# Reshaping a nanobody interface on a DUF3006 domain-containing protein

The target is a DUF3006 domain-containing protein from *Ruminococcus*, shown as a chain that may be only one domain of the full protein. The binder is a nanobody, a single antibody domain that reaches its target mainly through three loops, CDR1 to CDR3. The structures and binding effects described here are computational predictions, not laboratory measurements.

Target sequence: MTVIDRFENGYAVLVNESGTVIIPKSELPPDAAEGDAVLLRDGRYVTDRKAAEKKRKQVRERLKRLIKEDKQ

Starting nanobody sequence: QVQLQESGGGLVQAGGSLRLSCAVSGSLSRIFYMGWYRQAPGKQREFVASISRGGSTLYRDSVKGRFTISRDNAKNTVYLQMNSLKPEDTAVYYCNAVGPDPENPGDEAFYWGQGTQVTVSS

Predicted complex (target, then binder):
């Protein structure tokens, strides 16, 4: 899974299991943000909303469990 | 397997020029980005230049106007023309390519060459 690590001076830093590469920020969708998962579709990067949504769900469920186990 | 072969490095005087080449071979069906990175002793690897499949380029600020990246899509080859070289440009230069991961469809893989030494003497 490739993730946008950060934006710098008009470029984007992409990170995955193979390492880190730099591409122009203009090659990403205009709504792309740091931390978004991306994938290449037909030679263009798109945000992978399924992966991002799934991860957000996992974090939310973990928080609910921790709050429920908190004795007050 | 995908292989990246750099060539064109060497020793050059300050103010001189070098042209690096990197050819991509093997089973990589599509190359979306190609680029150059460099690493000097005791430093982190740093971005130098990249070029997209469509020809869009990006340069590190310190090399703008001196270095030119270009690409021959028919040969799957990327070039780096380095002019007005400075001792600060001394490093191992690595070729990079971004393409599909053949073992994980839908994922990208980042492919790297073994590097070529560029030494700029004052």
């Amino acid at each position: 899974m490739t993730v946008i690590d950060r934006f710098e001076n008009g470029y984007a830093v992409l990170v995955n299991e193979s390492g880190t590469v730099i591409i122009p920020k203009s090659e990403l969708p205009p709504d792309a943000a740091e931390g978004d998962a991306v994938l290449l579709r037909d030679g263009r990067y798109v945000t992978d909303r399924k992966a991002a949504e799934k991860k957000r769900k996992q974090v939310r469920e973990r928080l609910k469990r921790l709050i429920k186990e908190d004795k007050q | 397997q995908v292989q990246l072969q750099e060539s064109g490095g060497g020793l050059v005087q300050a103010g001189g020029s070098l042209r690096l080449s990197c050819a991509v071979s093997g089973s990589l069906s599509r190359i979306f980005y190609m680029g150059w990175y460099r690493q000097a002793p005791g430093k982190q690897r740093e971005f130098v230049a990249s070029i997209s499949r469509g020809g869009s380029t990006l340069y590190r600020d310190s090399v703008k106007g001196r270095f030119t990246i270009s690409r021959d899509n028919a040969k799957n080859t990327v070039y780096l023309q380095m002019n007005s070289l400075k001792p600060e440009d001394t490093a191992v230069y690595y070729c990079n390519a971004v393409g599909p991961d053949p073992e994980n469809p839908g994922d990208e893989a980042f492919y790297w060459g073994q590097g070529t030494q560029v030494t700029v003497s004052s």

Residues are numbered sequentially along each chain, not by an antibody scheme.

The site on the target is built largely from strands. Tyr11, Leu14, Val21, Ile22, Ile23, Pro24, Leu39 and Leu40 make much of it nonpolar, while Thr2, Asn16, Glu27 and Tyr45 offer polar groups. In the starting nanobody, CDR1 places Phe32 against target Leu40 and Gly43, and Tyr33 against Ile23, Glu27 and Tyr45. CDR2 rests Leu58 on Tyr11 and Pro24. CDR3 contributes Val98, Glu108 and Phe110, with Phe110 covering the stretch from Leu14 to Val21. This nanobody serves as the current lead at the outset.

## S50R and S52G

This design combines two CDR2 swaps, S50R and S52G, and ranks lower than the current lead. Ser50 has only light contact with target Ile22 and Pro24, and Ser52 with Glu27. With both changed, the model finds no placement it trusts. The large, charged arginine probably suits the nonpolar pair poorly, though the two effects cannot be separated. The lead stands.

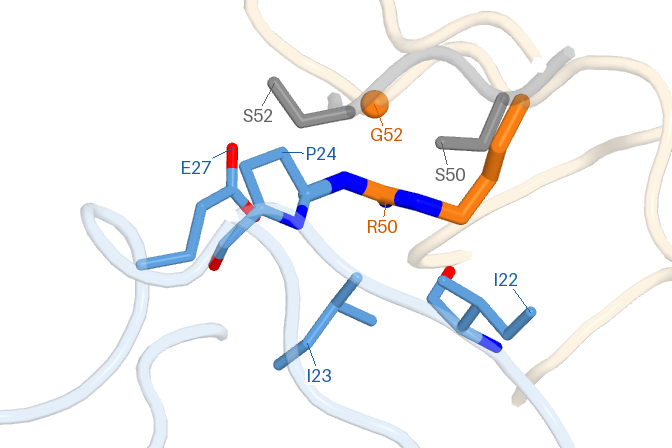
Close-up of S50R and S52G, with the old side chains gray, the new ones orange and target residues Ile22, Ile23, Pro24 and Glu27 blue. These views use one predicted model apiece and draw its polar contacts as dashes; the discussion ignores those that don't recur across predictions.

## Y33H and F110E

Y33H in CDR1 and F110E in CDR3 are together predicted to destabilize the complex. Tyr33 hydrogen-bonds to target Glu27, and Phe110 packs along Leu14, Asn16, Ser18, Gly19, Thr20 and Val21. Neither replacement has a reliable modelled contact. Replacing a broad aromatic ring with a charged side chain at 110 is a likely cost, but histidine may contribute too. The lead is unchanged.

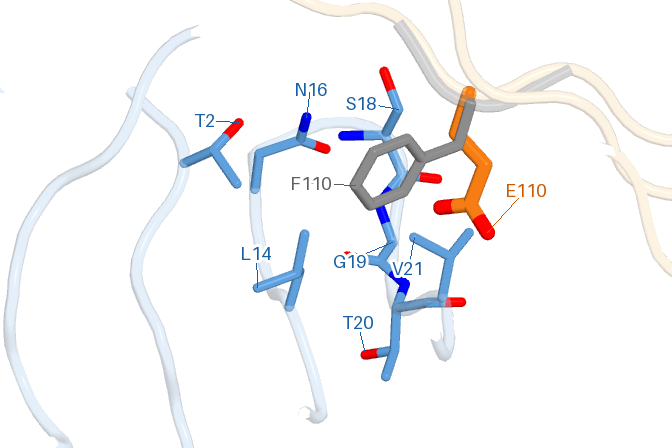
Close-up of F110E, laid onto the earlier design's pose, with target residues Thr2, Leu14, Asn16, Ser18, Gly19, Thr20 and Val21.

## Y33F and N96D

Pairing Y33F in CDR1 with N96D in CDR3 is predicted to be deleterious. Phenylalanine keeps the ring of Tyr33 but lacks the hydroxyl, so its side chain cannot replace the hydrogen bond to target Glu27. That loss may explain part of the decline. Asn96 only grazes Val21, and the effect of its new charge is unresolved because the predicted pose is unreliable. Neither swap is kept.

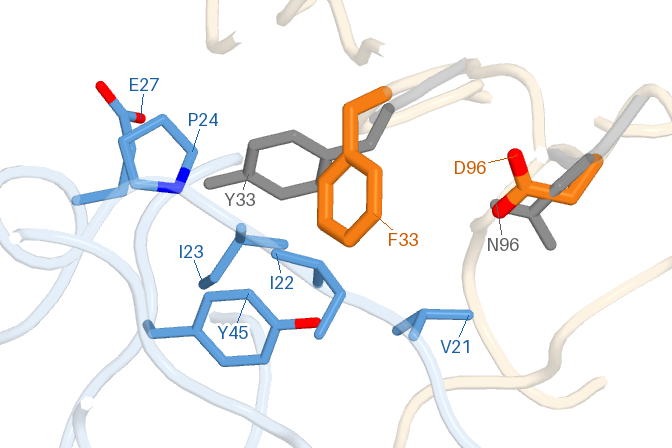
Close-up of Y33F and N96D, laid onto the earlier design's pose, with target residues Val21, Ile22, Ile23, Pro24, Glu27 and Tyr45.

## Y33W and S56G

With Y33W in CDR1 and S56G in CDR2, the design is predicted to bind more weakly than the current lead. Tyr33 packs on target Ile23, Glu27 and Tyr45, whereas Ser56 makes only slight contact with Pro24 and Glu27. Tryptophan is aromatic but bulkier, and its size may be hard to accommodate here. No dependable pose emerges to test that idea, and the lead carries on as before.

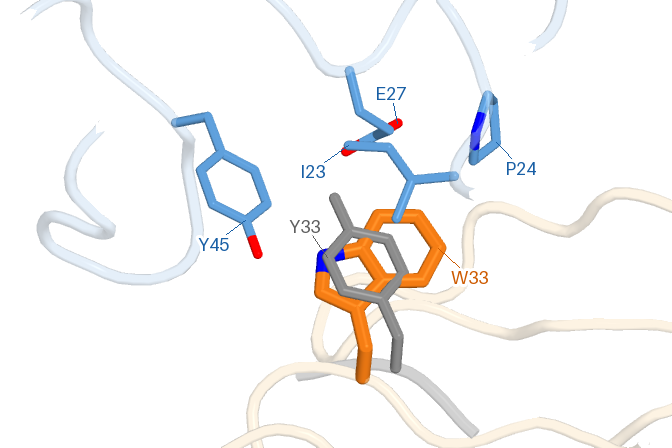
Close-up of Y33W, with target residues Ile23, Pro24, Glu27 and Tyr45.

## S50A and G106I

S50A in CDR2 and G106I in CDR3 form a design whose predicted affinity falls. Both original residues touch the target lightly: Ser50 at Ile22 and Pro24, Gly106 at Leu39. Isoleucine adds nonpolar bulk beside a nonpolar neighbor, yet the model does not settle on a binding mode. The added bulk may crowd this spot; the contacts do not establish it. Both swaps are dropped.

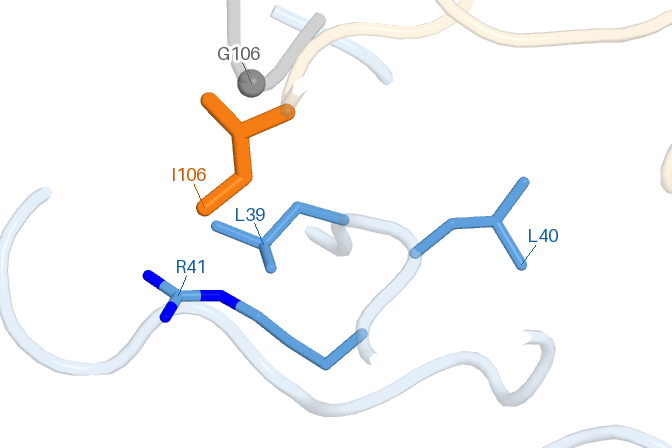
Close-up of G106I, laid onto the earlier design's pose, with target residues Leu39, Leu40 and Arg41.

## E108V and F110L

Two CDR3 swaps, E108V and F110L, lower the design's rank. Glu108 hydrogen-bonds to target Thr2, makes a backbone hydrogen bond to Asn16, and packs on Leu40 and Tyr45. Valine's side chain cannot form hydrogen bonds, while leucine at 110 is smaller than phenylalanine and not aromatic. Either loss could matter, and no trustworthy contacts remain to divide the blame. The lead is retained.

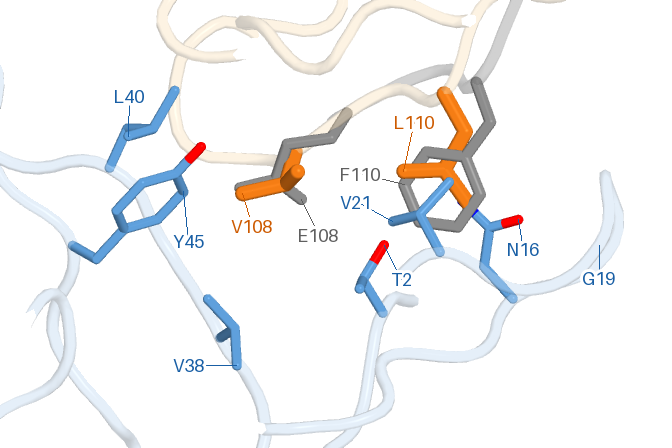
Close-up of E108V and F110L, with target residues Thr2, Asn16, Gly19, Val21, Val38, Leu40 and Tyr45.

## L58D and A109G

L58D in CDR2, joined by A109G in CDR3, is predicted to destabilize the complex. Leu58 packs on target Tyr11 and Pro24; Ala109 barely reaches Ser18. Aspartate puts a charge where a nonpolar side chain had rested, a plausible reason for the decline. The glycine swap is not tested alone, and the variant's placement is uncertain. The earlier sequence remains the lead.

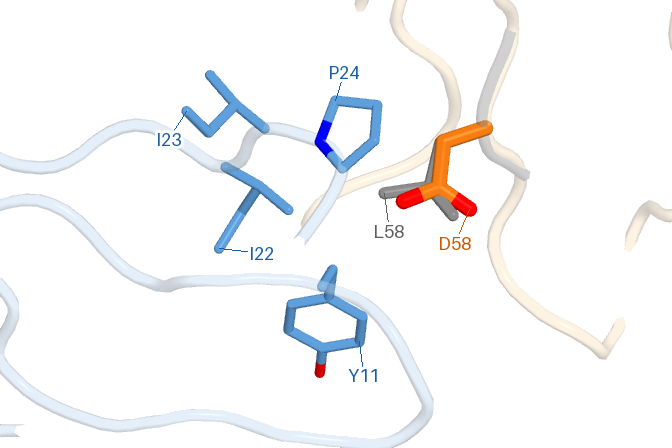
Close-up of L58D, laid onto the earlier design's pose, with target residues Tyr11, Ile22, Ile23 and Pro24.

## Y33S and E108N

The swaps Y33S in CDR1 and E108N in CDR3 are together predicted to be neutral. Ser33 gives up the contacts with target Ile23 and Glu27 but hydrogen-bonds to Tyr45. Asn108 packs on Thr2 and Leu40, keeps the backbone hydrogen bond to Asn16, and uses its side chain to bond to the backbone of Val38. These new polar contacts may offset those lost. With no gain in rank, the lead is not replaced.

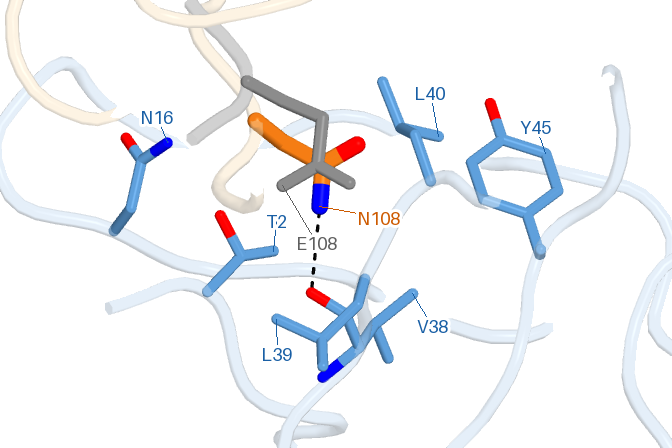
Close-up of E108N, with target residues Thr2, Asn16, Val38, Leu39, Leu40 and Tyr45.

## Y33S and S52L

Here Y33S is paired with S52L in CDR2, and the design ranks lower. Tyr33 again loses its place beside target Ile23, Glu27 and Tyr45, while Ser52, which barely meets Glu27, becomes a larger nonpolar residue. Leucine offers nothing polar to Glu27, which may count against it. Without a firm pose, the cause stays open, and neither swap is carried forward.

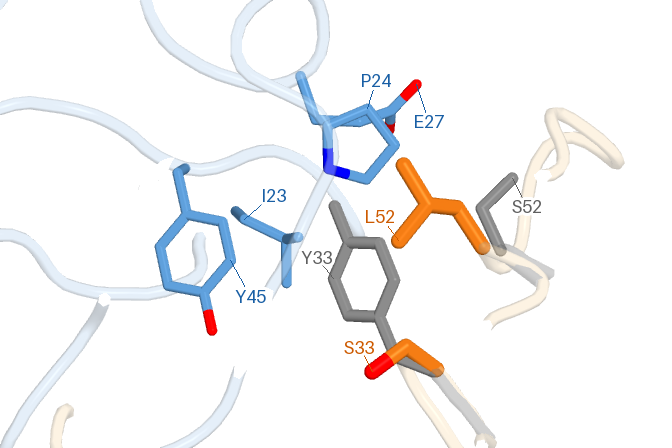
Close-up of Y33S and S52L, laid onto the earlier design's pose, with target residues Ile23, Pro24, Glu27 and Tyr45.

## F32Y and S52M

F32Y in CDR1 and S52M in CDR2 give a design predicted to bind more weakly. Phe32 packs on target Leu40 and Gly43. Tyrosine retains the ring but adds a polar hydroxyl, which may be less welcome near Leu40. Methionine at 52 is also nonpolar and much larger than serine. The model supports no specific new contacts, so responsibility is shared, and the lead holds.

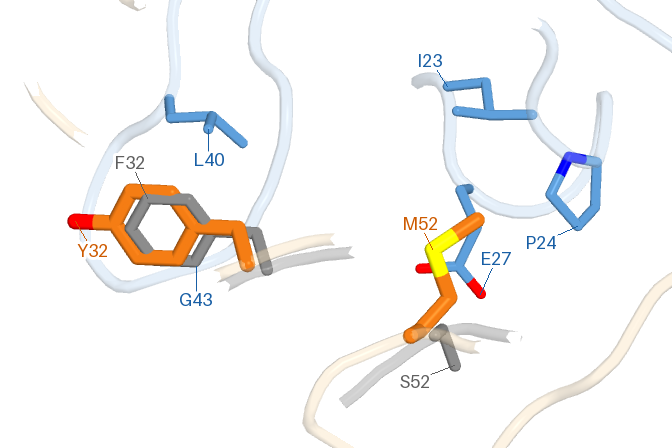
Close-up of F32Y and S52M, with target residues Ile23, Pro24, Glu27, Leu40 and Gly43.

## E108D and A109V

Two neighboring CDR3 swaps, E108D and A109V, are predicted to stabilize the complex by a large margin. Asp108 hydrogen-bonds to target Thr2, Asn16 and Tyr45, where Glu108 had reached only Thr2 through its side chain. The backbone bond to Asn16 and the packing on Leu40 and Tyr45 persist. A shorter side chain that keeps its negative charge appears to suit this polar cluster. Val109 still only brushes Ser18, so its share is unclear. Both swaps enter the current lead.

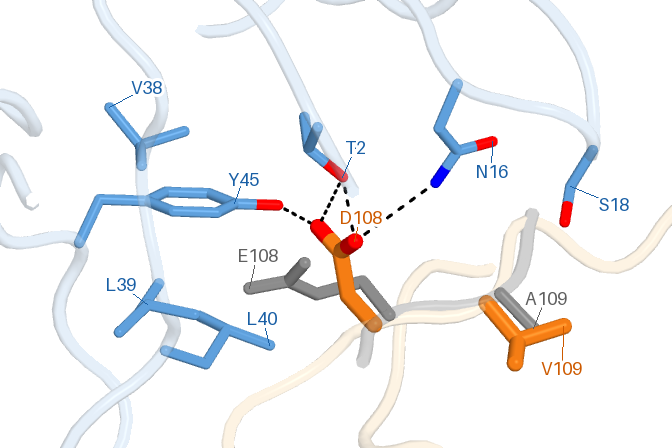
Close-up of E108D and A109V, with target residues Thr2, Asn16, Ser18, Val38, Leu39, Leu40 and Tyr45.

## Y33R and S52W

Adding Y33R in CDR1 and S52W in CDR2 is predicted to be strongly deleterious. Tyr33 had packed on target Ile23, Glu27 and Tyr45, and Ser52 had touched Glu27 lightly. Tryptophan is far larger than serine and may not fit, but the model yields no credible arrangement for either new side chain. The pair alone cannot show which swap does the damage. The lead keeps Tyr33 and Ser52.

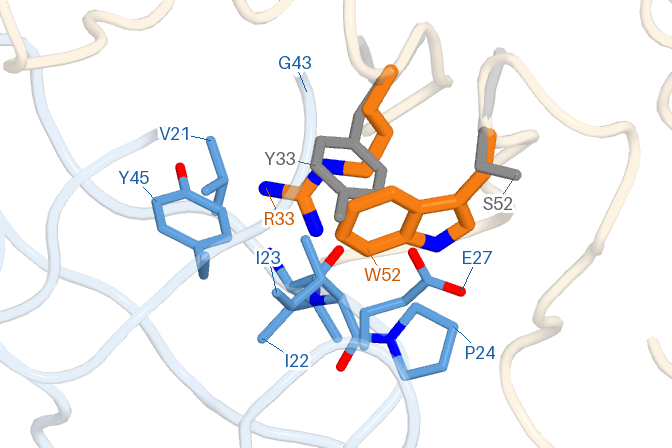
Close-up of Y33R and S52W, laid onto the earlier design's pose, with target residues Val21, Ile22, Ile23, Pro24, Glu27, Gly43 and Tyr45.

## Y33R and V98I

Y33R in CDR1, now with V98I in CDR3, gives a design that ranks higher than the current lead. Arg33 packs on target Pro24 and forms a salt bridge with Glu27, replacing tyrosine's hydrogen bond. Ile98 keeps the packing on Val21 with a slightly larger nonpolar side chain, and unchanged Phe32 gains contact with Glu27 and Tyr45. The pairing of opposite charges is a likely source of the gain, though V98I may help. Both swaps are carried forward.

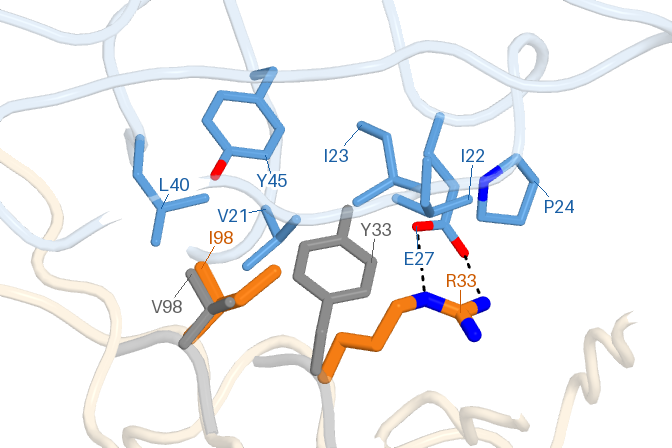
Close-up of Y33R and V98I, with target residues Val21, Ile22, Ile23, Pro24, Glu27, Leu40 and Tyr45.

## R33I and G99R

With R33I in CDR1 and G99R in CDR3, predicted affinity falls sharply. Isoleucine has no charge with which to keep the salt bridge to target Glu27, a probable part of the loss. Gly99 lies lightly against Leu40, and arginine there brings both bulk and charge. The new side chains have no reliable modelled contacts, so their costs remain entangled. Arg33 and Gly99 stay in the lead.

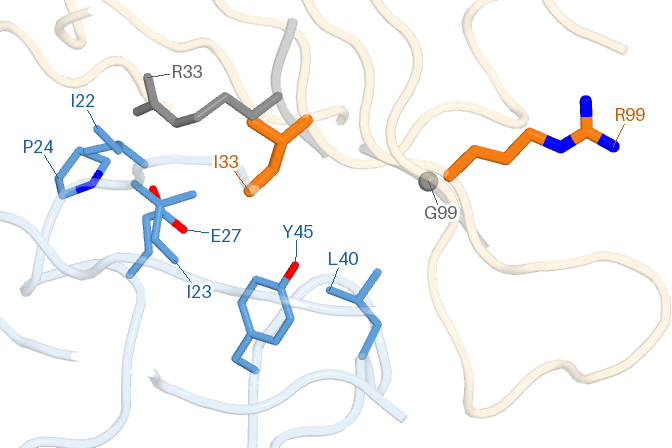
Close-up of R33I and G99R, with target residues Ile22, Ile23, Pro24, Glu27, Leu40 and Tyr45.

## F32E and P100S

F32E in CDR1 and P100S in CDR3 make a design predicted to bind more weakly. Glu32 still packs on target Leu40 and its side chain hydrogen-bonds to the backbone of Gly43, but the packing on Glu27 and Tyr45 disappears. Ser100 lacks the light touch that Pro100 had on Leu40. The whole pose shifts, and Arg33 loses Pro24. One new hydrogen bond may not repay the lost aromatic packing. The lead is unaltered.

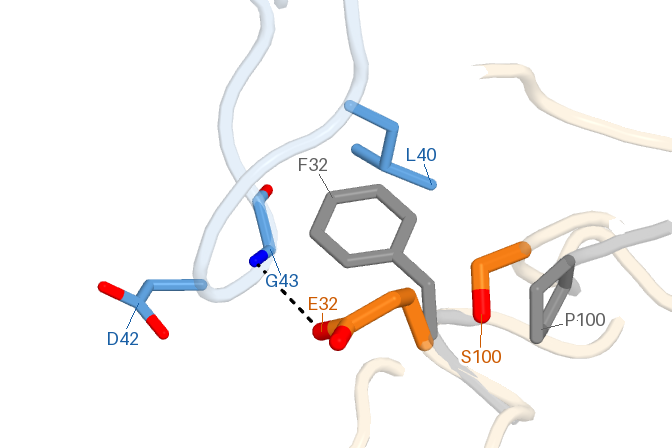
Close-up of F32E and P100S, with the old binder laid onto the new pose and target residues Leu40, Asp42 and Gly43.

## L58F and G99V

L58F in CDR2 and G99V in CDR3 are together predicted to be beneficial. Phe58 packs on target Tyr11 and Pro24, though Leu58's contact with Ile23 is gone. Val99 has no lasting contact of its own, while neighboring Pro100 now packs on Leu40. Aromatic surface at 58 plausibly suits Tyr11 and Pro24, but some packing by Phe32, Asp108 and Phe110 is lost, so the contacts explain the gain only partly. Both swaps join the lead.

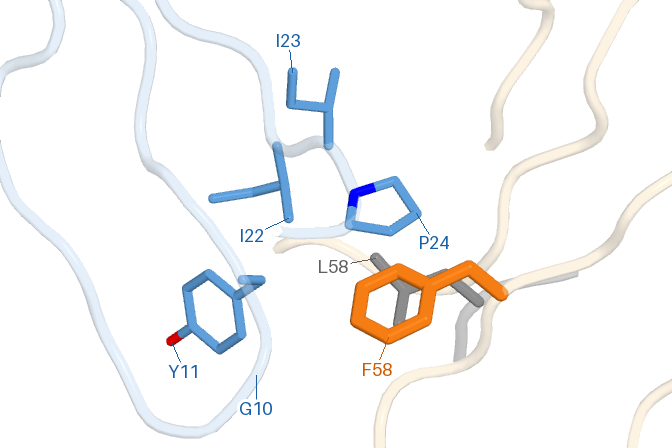
Close-up of L58F, with target residues Gly10, Tyr11, Ile22, Ile23 and Pro24.

## The final design

This last lead is the best design overall, and is predicted to bind far more tightly than the starting nanobody. It carries Y33R, L58F, V98I, G99V, E108D and A109V, and its modelled interface is confident.

Final nanobody sequence: QVQLQESGGGLVQAGGSLRLSCAVSGSLSRIFRMGWYRQAPGKQREFVASISRGGSTFYRDSVKGRFTISRDNAKNTVYLQMNSLKPEDTAVYYCNAIVPDPENPGDDVFYWGQGTQVTVSS

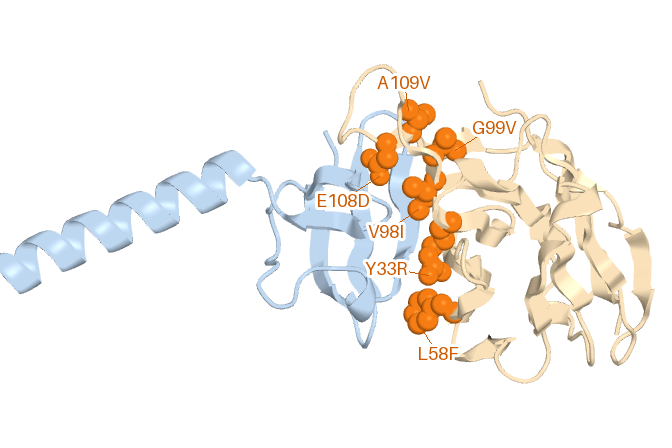
The whole final complex, with the target pale blue, the binder pale orange and the side chains that differ from the start shown as orange spheres.

## What this target wants from a binder

The predictions favor a nonpolar interface held in place by a few well-matched polar contacts. At 110, they favor phenylalanine along target Asn16 to Val21; glutamate and leucine both accompany losses, each beside another swap. At 32, phenylalanine against Leu40, Gly43 and Tyr45 is likewise favored over tyrosine or glutamate. Position 58 suits a nonpolar side chain on Tyr11 and Pro24, with phenylalanine in the best design and aspartate in a weaker one.

Two positions call for charge. Aspartate at 108 meets Thr2, Asn16 and Tyr45, and its arrival coincides with the largest gain. Arginine at 33 can pair with Glu27, but its success depends on the accompanying swap: it appears in a failure with S52W and in a gain with V98I. A nonpolar residue at 98 suits Val21.

The predictions advise caution at 52, where glycine, leucine, methionine and tryptophan all appear in weaker designs, and at 50, where arginine and alanine do. Arginine at 99 is also doubtful, while valine there is tolerated alongside L58F. Because every design changes two residues at once, these are preferences to test singly, not settled rules.